# Designing a nanobody against a Streptomyces RICIN domain-containing protein

Target, a RICIN domain-containing protein from Streptomyces (possibly a single domain): WPDNGKSNQHWAFQSTGDGYHTITCVGSGKVLDVAGSSTADGAPVVQSIADGRASQQWQLRPQTGGEFALANRNSGKVLDVKGGSTADGVALIQYRDVGSSNQRWTFQRVTG

Starting nanobody, numbered sequentially rather than by an antibody scheme: DVQLVESGGGLVQPGGSLRLSCAASGRTISDLASGWFRQAPGKAREFVVAIFEDGSTIDAVSLEGRFTISRDNAKNTVYLQINSLRPEDTAVYYCASWDLSGLIRATQSGGSFYWGQGTLVTVSS

The two are predicted to dock like this:
């Protein structure tokens, strides 16, 4: 399975104790990060070895419909599906929060 | 299944304080994150404050720290302390809980939120 950050990948959240979490990609053991610790809109979200830096920390911001925005500690920008697509293979980026559905995440615990 | 029942709403005067309760059953509240939302008449439901399973909290910045969440694990209950009440705080207040522990999958629907039915707070002089 490709490491592409799409919604059918399995994640694990781990709290840092201040409203932020690391997000581990279970298949790789790496965490979601922003390339080069960038603060730019459109910067790619990548997988990195966990090292505690702010670009690897995400605030889960509850939203009105039971979904979340995921805000990067380093940039303040939210996890975004590039181009607004939900199709398989679409890359993840960070982008300013505009309230669009491609910046909103619903999560379920995986049973089994 | 989690059942959430809010209580403690009512009529209060501006500048007053109120504590809302959210009694949980079906699951132990210490295993969950919990939060409060509110919906003023004619407006969308908005986030107020949350407490995560490790005890850390986040709040909506626009509420100026007047809203404090806590929980009492022995009573399986989450609280919202509202201070310095203003007329614009008039709303139905909803308790919610969710569980993002373990293996998680992003979905388009059917998220992990459990909702109470709400309790009305009216702030008037």

All structures and binding changes described here are computed predictions, and none has been checked by measurement.

## CDR3 beside the target's His10 and Val26

Q: The first design makes the binder substitutions Ser56→Phe and Leu103→Trp. Ser56, in CDR2, touches target Asp18, while Leu103, in CDR3, rests against target His10, Val26 and Val110. What do aromatic rings do here?

A: Predicted binding is essentially unchanged, so the starting nanobody remains the baseline. Phe56 adds contact with target Gly19. Trp103 keeps the backbone hydrogen bond to target Val110 but shifts its packing to Trp11, Ala12 and Val26, apparently an even trade.

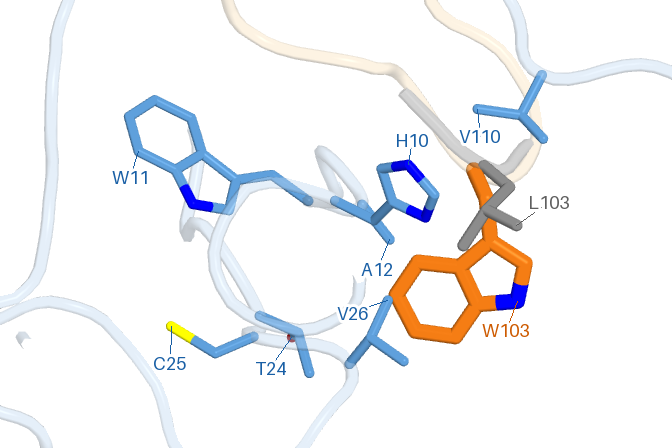
Leu103→Trp near target His10, Trp11, Ala12 and Val26, with the old side chain gray, the new one orange and target residues blue. Only one of the repeated predictions is pictured each time, with dashes for its possible hydrogen bonds; the discussion ignores those that don't recur across predictions.

Q: What about Ile58→Leu, Arg105→Leu and Thr107→Asn? Binder Ile58 only grazes the target, while Arg105 and Thr107 pair their backbones with target Gln108 and Thr106.

A: The design ranks worse and is dropped. The nanobody adopts a different pose, with Leu105 against target Val81, Asn102 and Trp105 and Asn107 hardly engaged. Losing the backbone pairing may be the cost.

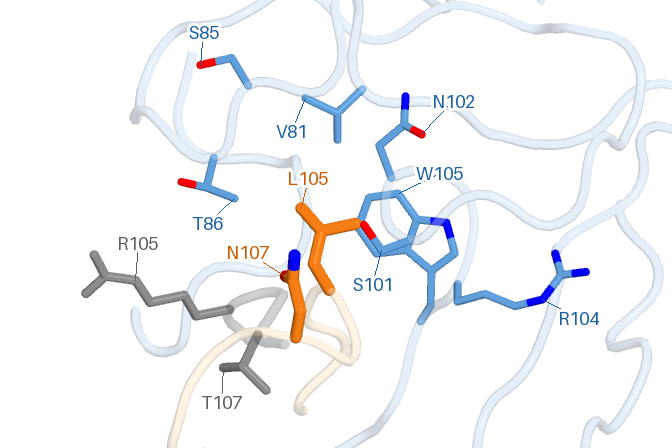
Arg105→Leu and Thr107→Asn near target Val81, Asn102 and Trp105, with the old binder overlaid on the new pose.

Q: How does Leu103→Glu fare alone, replacing the nonpolar side chain that lies on target His10, Val26 and Val110?

A: Predicted binding is stronger, and this becomes the baseline. Glu103 preserves those contacts and adds a hydrogen bond to target His10, suggesting that a polar tip suits this spot. Binder Arg105 also gains a hydrogen bond to target Gln108.

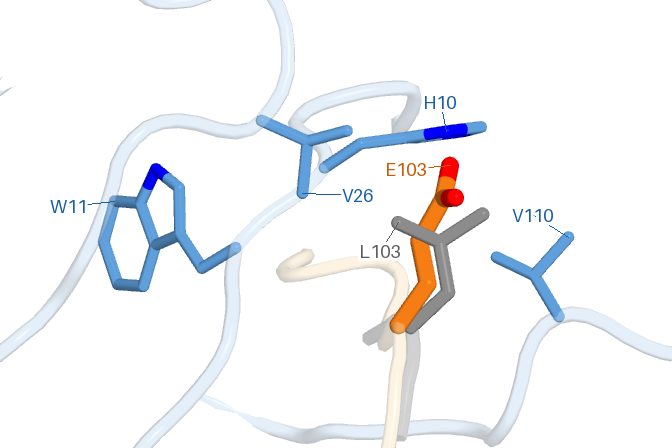
Leu103→Glu beside target His10, Val26 and Val110.

Q: Binder Glu103 hydrogen-bonds to target His10, and Ser112 to the backbone of target Gly66 and Phe107. What follows from Glu103→Arg with Ser112→Leu?

A: The ranking holds about level, and the baseline stays. Arg103 also bonds to target His10, while Leu112 lies against target Phe68, Phe107 and Arg109. Polarity may matter more than the sign of the charge at 103, though the second substitution could mask a difference.

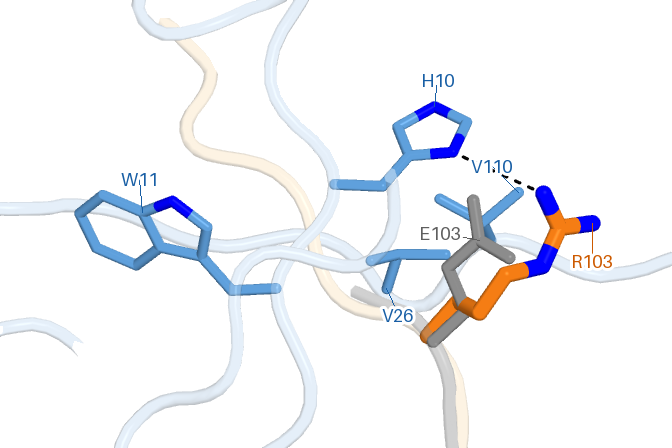
Glu103→Arg beside target His10, Val26 and Val110.

Q: Next come Ile58→Thr and Glu103→Leu. What happens when the binder residues touching target Pro62 and His10, respectively, change together?

A: This design ranks far worse. Leu103 cannot hydrogen-bond to target His10, and Thr58 leaves target Pro62. Undoing the earlier gain at 103 probably explains part of the drop, and lost nonpolar contact at 58 may add to it.

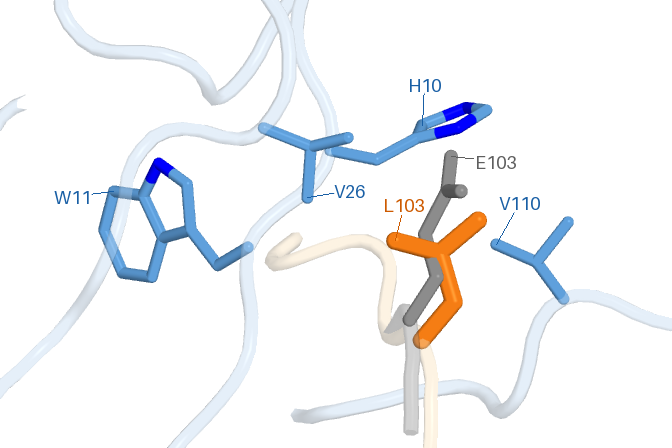
Glu103→Leu beside target His10, Val26 and Val110.

## The target's aromatic surface and the CDR2 edge

Q: Binder Ile104 lies among target Trp11, Phe13, Phe107 and Arg109. Ala106 faces target Trp11, Trp105 and Phe107, and the backbone of Ser109 bonds to target Thr106. What do Ile104→Tyr, Ala106→Ile and Ser109→Gly do?

A: They make predicted binding stronger, and all three enter the baseline. Tyr104 adds a hydrogen bond to target Arg109, Ile106 brings more bulk to the same aromatic rings, and Gly109 retains the backbone bond. Better filling of this surface is plausible, but no substitution can be credited alone. The gain comes even though binder Glu103 loses its bond to target His10.

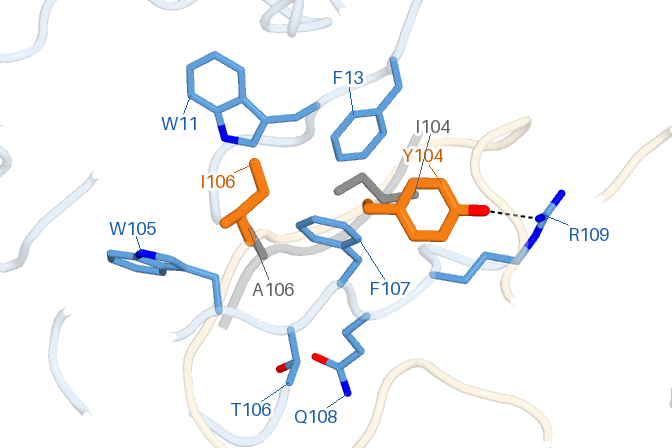
Ile104→Tyr and Ala106→Ile among target Trp11, Phe13, Trp105, Phe107 and Arg109.

Q: How do Ser56→Thr, Gly110→Asn and Phe113→Tyr compare? Binder Ser56 meets target Asp18 and Gly19, Gly110 makes little contact, and Phe113 sits on target Pro62, Gly66 and Phe68.

A: Predicted binding is weaker, so none is kept. Tyr113 hydrogen-bonds to the backbone of target Gly65 but leaves Pro62 and Phe68. That lost packing may outweigh the new bonds, including a backbone bond between binder Asn110 and target Gln108.

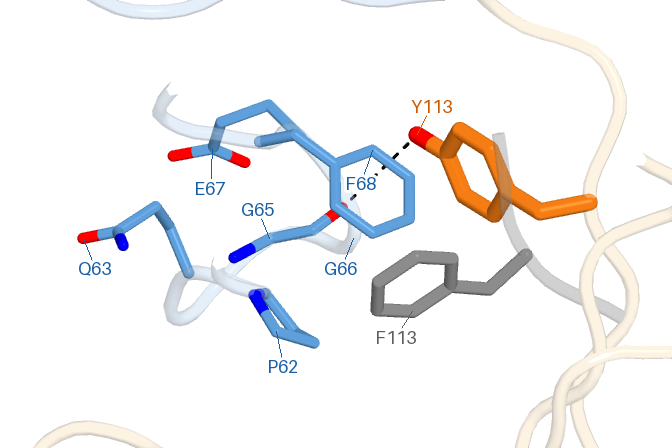
Phe113→Tyr near target Pro62, Gly65, Gly66 and Phe68.

Q: Binder Phe52 covers target His21 and Leu60, and Asp99 forms a salt bridge with target Arg109. What is the effect of Phe52→Gln and Asp99→Asn?

A: The pair ranks worse. Gln52 turns to the backbone of target Gly19, and neutral Asn99 scarcely reaches target Arg109. Either the missing ring or the missing charge could be responsible.

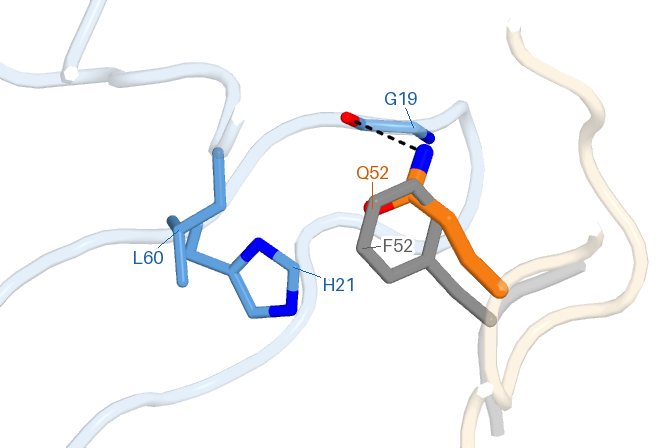
Phe52→Gln near target Gly19, His21 and Leu60.

Q: What about Glu103→Ile, Tyr104→Ile and Gln108→Gly? Binder Glu103 touches target Val26 and Tyr104 bonds to target Arg109. Binder Gln108 leans on target Trp105 and bonds to the backbone of target Ser101 and Asn102.

A: The result is weaker predicted binding. Both isoleucines contact the target, but Ile104 lacks the hydroxyl for bonding to target Arg109, and Gly108 gives up nearly all contact. Those losses probably outweigh the extra packing at 103.

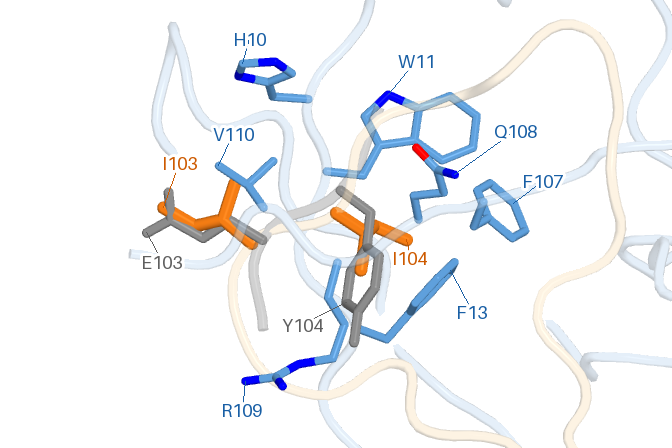
Tyr104→Ile and Glu103→Ile near target His10, Phe13, Phe107 and Arg109.

Q: Binder Gly102 skims target Arg109, Glu103 pairs its backbone with target Val110, and Arg105 bonds to target Gln108 through backbone and side chain. How do Gly102→Asp, Glu103→Ala and Arg105→Gln fare?

A: Predicted binding is far weaker. Asp102 gains a salt bridge with target Arg109, but Ala103 loses the backbone pairing and Gln105 keeps only its backbone bond. Replacing a flexible glycine may also strain the loop.

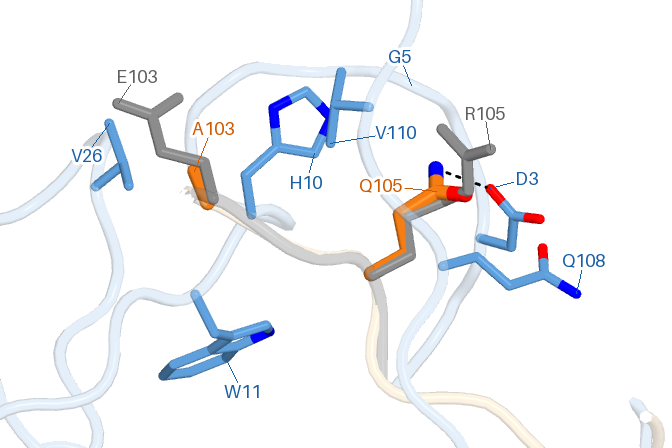
Arg105→Gln and Glu103→Ala near target His10, Val26, Gln108 and Val110.

## Around the target's Trp105 and Pro62

Q: What comes of Ile58→Leu with Gln108→Leu? Binder Ile58 touches target Gln59 and Pro62, while binder Gln108 lies on target Trp105 and bonds to nearby backbone.

A: The design ranks better and becomes the baseline. Leu58 moves onto target Arg61, and Leu108 settles against target Val81, Asn102 and Trp105. Binder Gly109 and Gly111 gain backbone bonds to target Arg104 and Gly66. The valine and tryptophan patch plausibly prefers leucine to a polar amide, though Leu58 may share the credit.

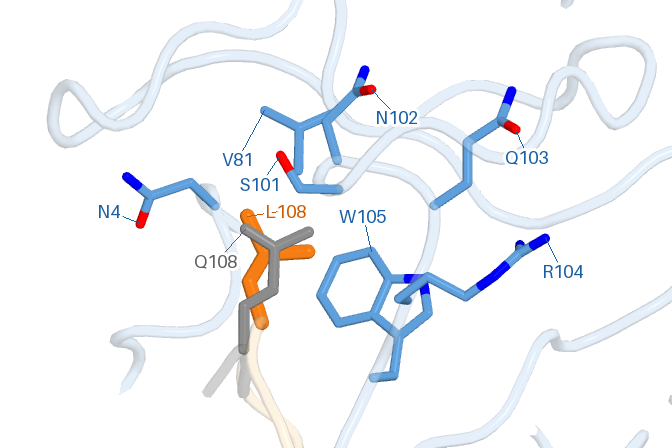
Gln108→Leu beside target Val81, Asn102 and Trp105.

Q: Binder Thr107 touches target Gly5 and pairs its backbone with target Thr106. What does Thr107→His do alone?

A: Predicted binding stays about the same, and threonine is retained. His107 keeps the pairing and adds a hydrogen bond to target Gln108. An added bond may bring little when it merely replaces bonds to water.

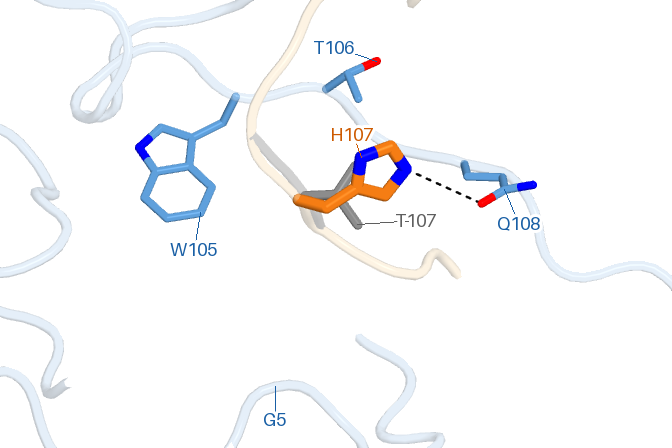
Thr107→His near target Gly5, Thr106 and Gln108.

Q: Binder Ala33, in CDR1, has no lasting target contact, while Phe113 rests on target Pro62, Gly66 and Phe68. How do Ala33→Gly and Phe113→Met compare?

A: Predicted binding is stronger, and both join the baseline. Met113 touches the same residues, and Gly33 still has no consistent partner. Binder Thr107 and Gly109 gain hydrogen bonds to target Thr106, while some packing elsewhere disappears. Flexible methionine might let the loop settle, but the contacts offer no clear explanation.

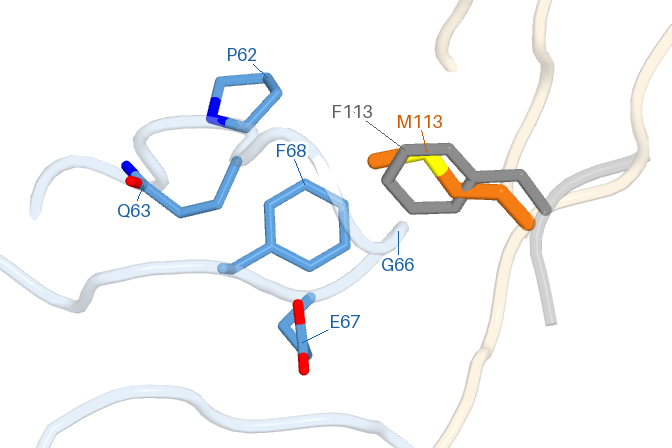
Phe113→Met against target Pro62, Gly66 and Phe68.

## CDR3 around the target's Phe107

Q: Binder Arg105 forms a salt bridge with target Asp3, Ile106 contacts target Trp11, Trp105 and Phe107, and Gly109 pairs with the backbone of target Arg104. What do Arg105→Leu, Ile106→Leu and Gly109→Ile change?

A: The ranking is much the same, leaving the baseline in place. Leu106 keeps the aromatic contacts, and Leu105 meets target Ser7, Asn8 and Gln108 with its backbone pairing intact. New packing may offset the lost bonds to target Asp3 and Arg104.

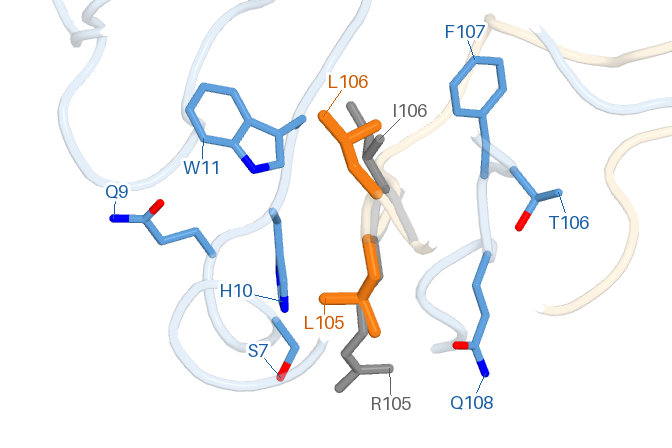
Arg105→Leu and Ile106→Leu near target Ser7, Trp11, Phe107 and Gln108.

Q: What about Leu58→Ala and Ile106→Asn? Binder Leu58 lies on target Arg61, and Ile106 on target Trp11, Trp105 and Phe107.

A: This combination ranks far worse. Ala58 hardly reaches the target. Asn106 stays among the rings but loses a backbone bond to target Asp3. Placing a polar amide in this hydrophobic site is probably costly, on top of the contact lost at 58.

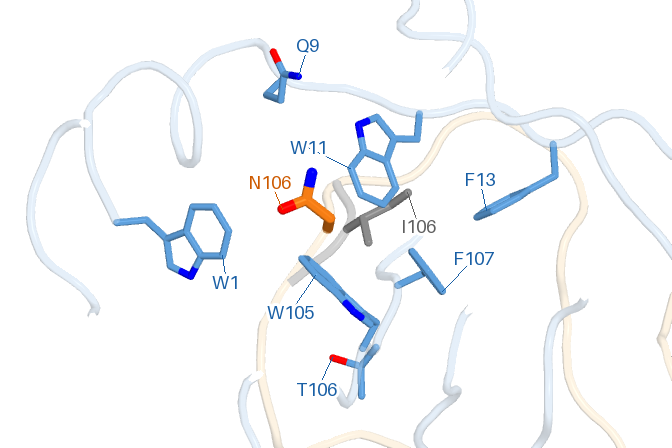
Ile106→Asn among target Trp11, Trp105 and Phe107.

Q: Binder Leu100 nestles among target Phe13, His21, Leu60 and Phe107, and Leu108 against target Val81, Asn102 and Trp105. How do Leu100→Tyr and Leu108→Thr fare?

A: Far weaker binding is predicted. Tyr100 hydrogen-bonds to target His21 but leaves Phe107, and Thr108 holds only target Trp105. Tyrosine may be too bulky for its site, and threonine too short to span its patch.

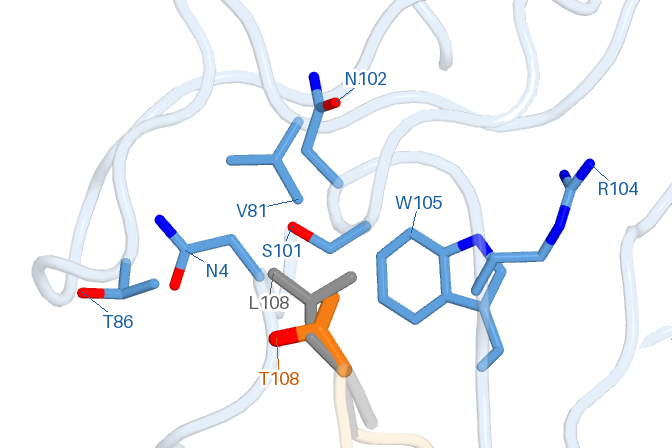
Leu108→Thr beside target Val81, Asn102 and Trp105.

Q: Binder Glu103 touches target Val26, and Ile106 occupies the aromatic site beside target Phe107. What follows from Glu103→Met with Ile106→Ala?

A: The design ranks worse, although Met103 adds packing on target His10 and Val110. Ala106 touches the same rings as isoleucine but presumably fills the space less well. Losing polarity at 103 may also count.

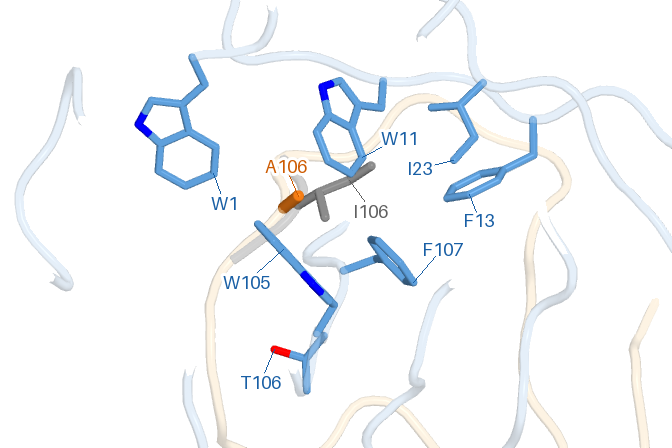
Ile106→Ala among target Trp11, Phe13, Trp105 and Phe107.

Q: What do Ala50→Lys, Leu100→Glu and Ser112→Arg do? Binder Ala50 brushes target Pro62, Leu100 sits between target Phe13, His21, Leu60 and Phe107, and Ser112 meets target Gly66, Thr106 and Phe107.

A: They rank far worse and are discarded. No reliable binding arrangement emerges, so new contacts cannot be assigned. A charge in the hydrophobic site at 100 is one possible cause, as is crowding by the two long side chains.

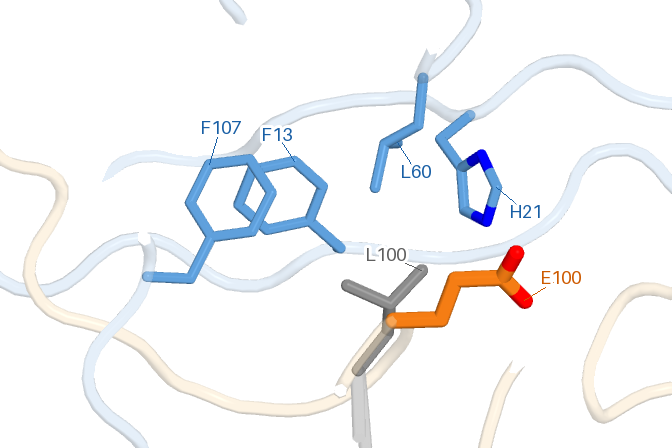
Leu100→Glu with target Phe13, His21, Leu60 and Phe107.

## The interface as a whole

The best design is the baseline reached with Ala33→Gly and Phe113→Met: DVQLVESGGGLVQPGGSLRLSCAASGRTISDLGSGWFRQAPGKAREFVVAIFEDGSTLDAVSLEGRFTISRDNAKNTVYLQINSLRPEDTAVYYCASWDLSGEYRITLGGGSMYWGQGTLVTVSS

It also carries Ile58→Leu, Leu103→Glu, Ile104→Tyr, Ala106→Ile, Gln108→Leu and Ser109→Gly. It ranks far better than the start, and its interface is predicted with confidence.

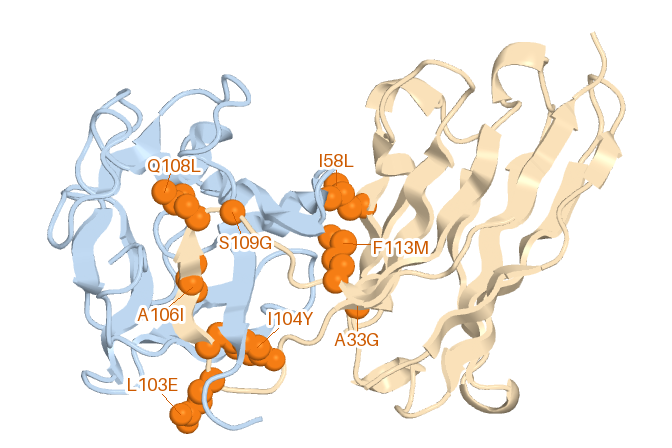
The final complex, with the target pale blue, the binder pale orange and side chains that differ from the start as orange spheres.

The predictions favor a CDR3 whose backbone, at binder positions 103, 105, 107 and 109, pairs with target Val110, Gln108, Thr106 and Arg104. Around that pairing they favor well-fitted, largely nonpolar binder side chains: leucine at 100 and 108, tyrosine at 104, isoleucine or leucine at 106 and methionine at 113, supported by Phe52 and Leu58 in CDR2. A long polar residue is preferred at 103, and binder Asp99 complements target Arg109. Most of these preferences are inferred from grouped substitutions, and only the gain from Glu103 is isolated.

The predictions disfavor designs that shrink binder positions 58, 106 or 108, put polar groups at 100, 106 or 113, or break the backbone pairing. An extra hydrogen bond or salt bridge seldom appears to repay such losses.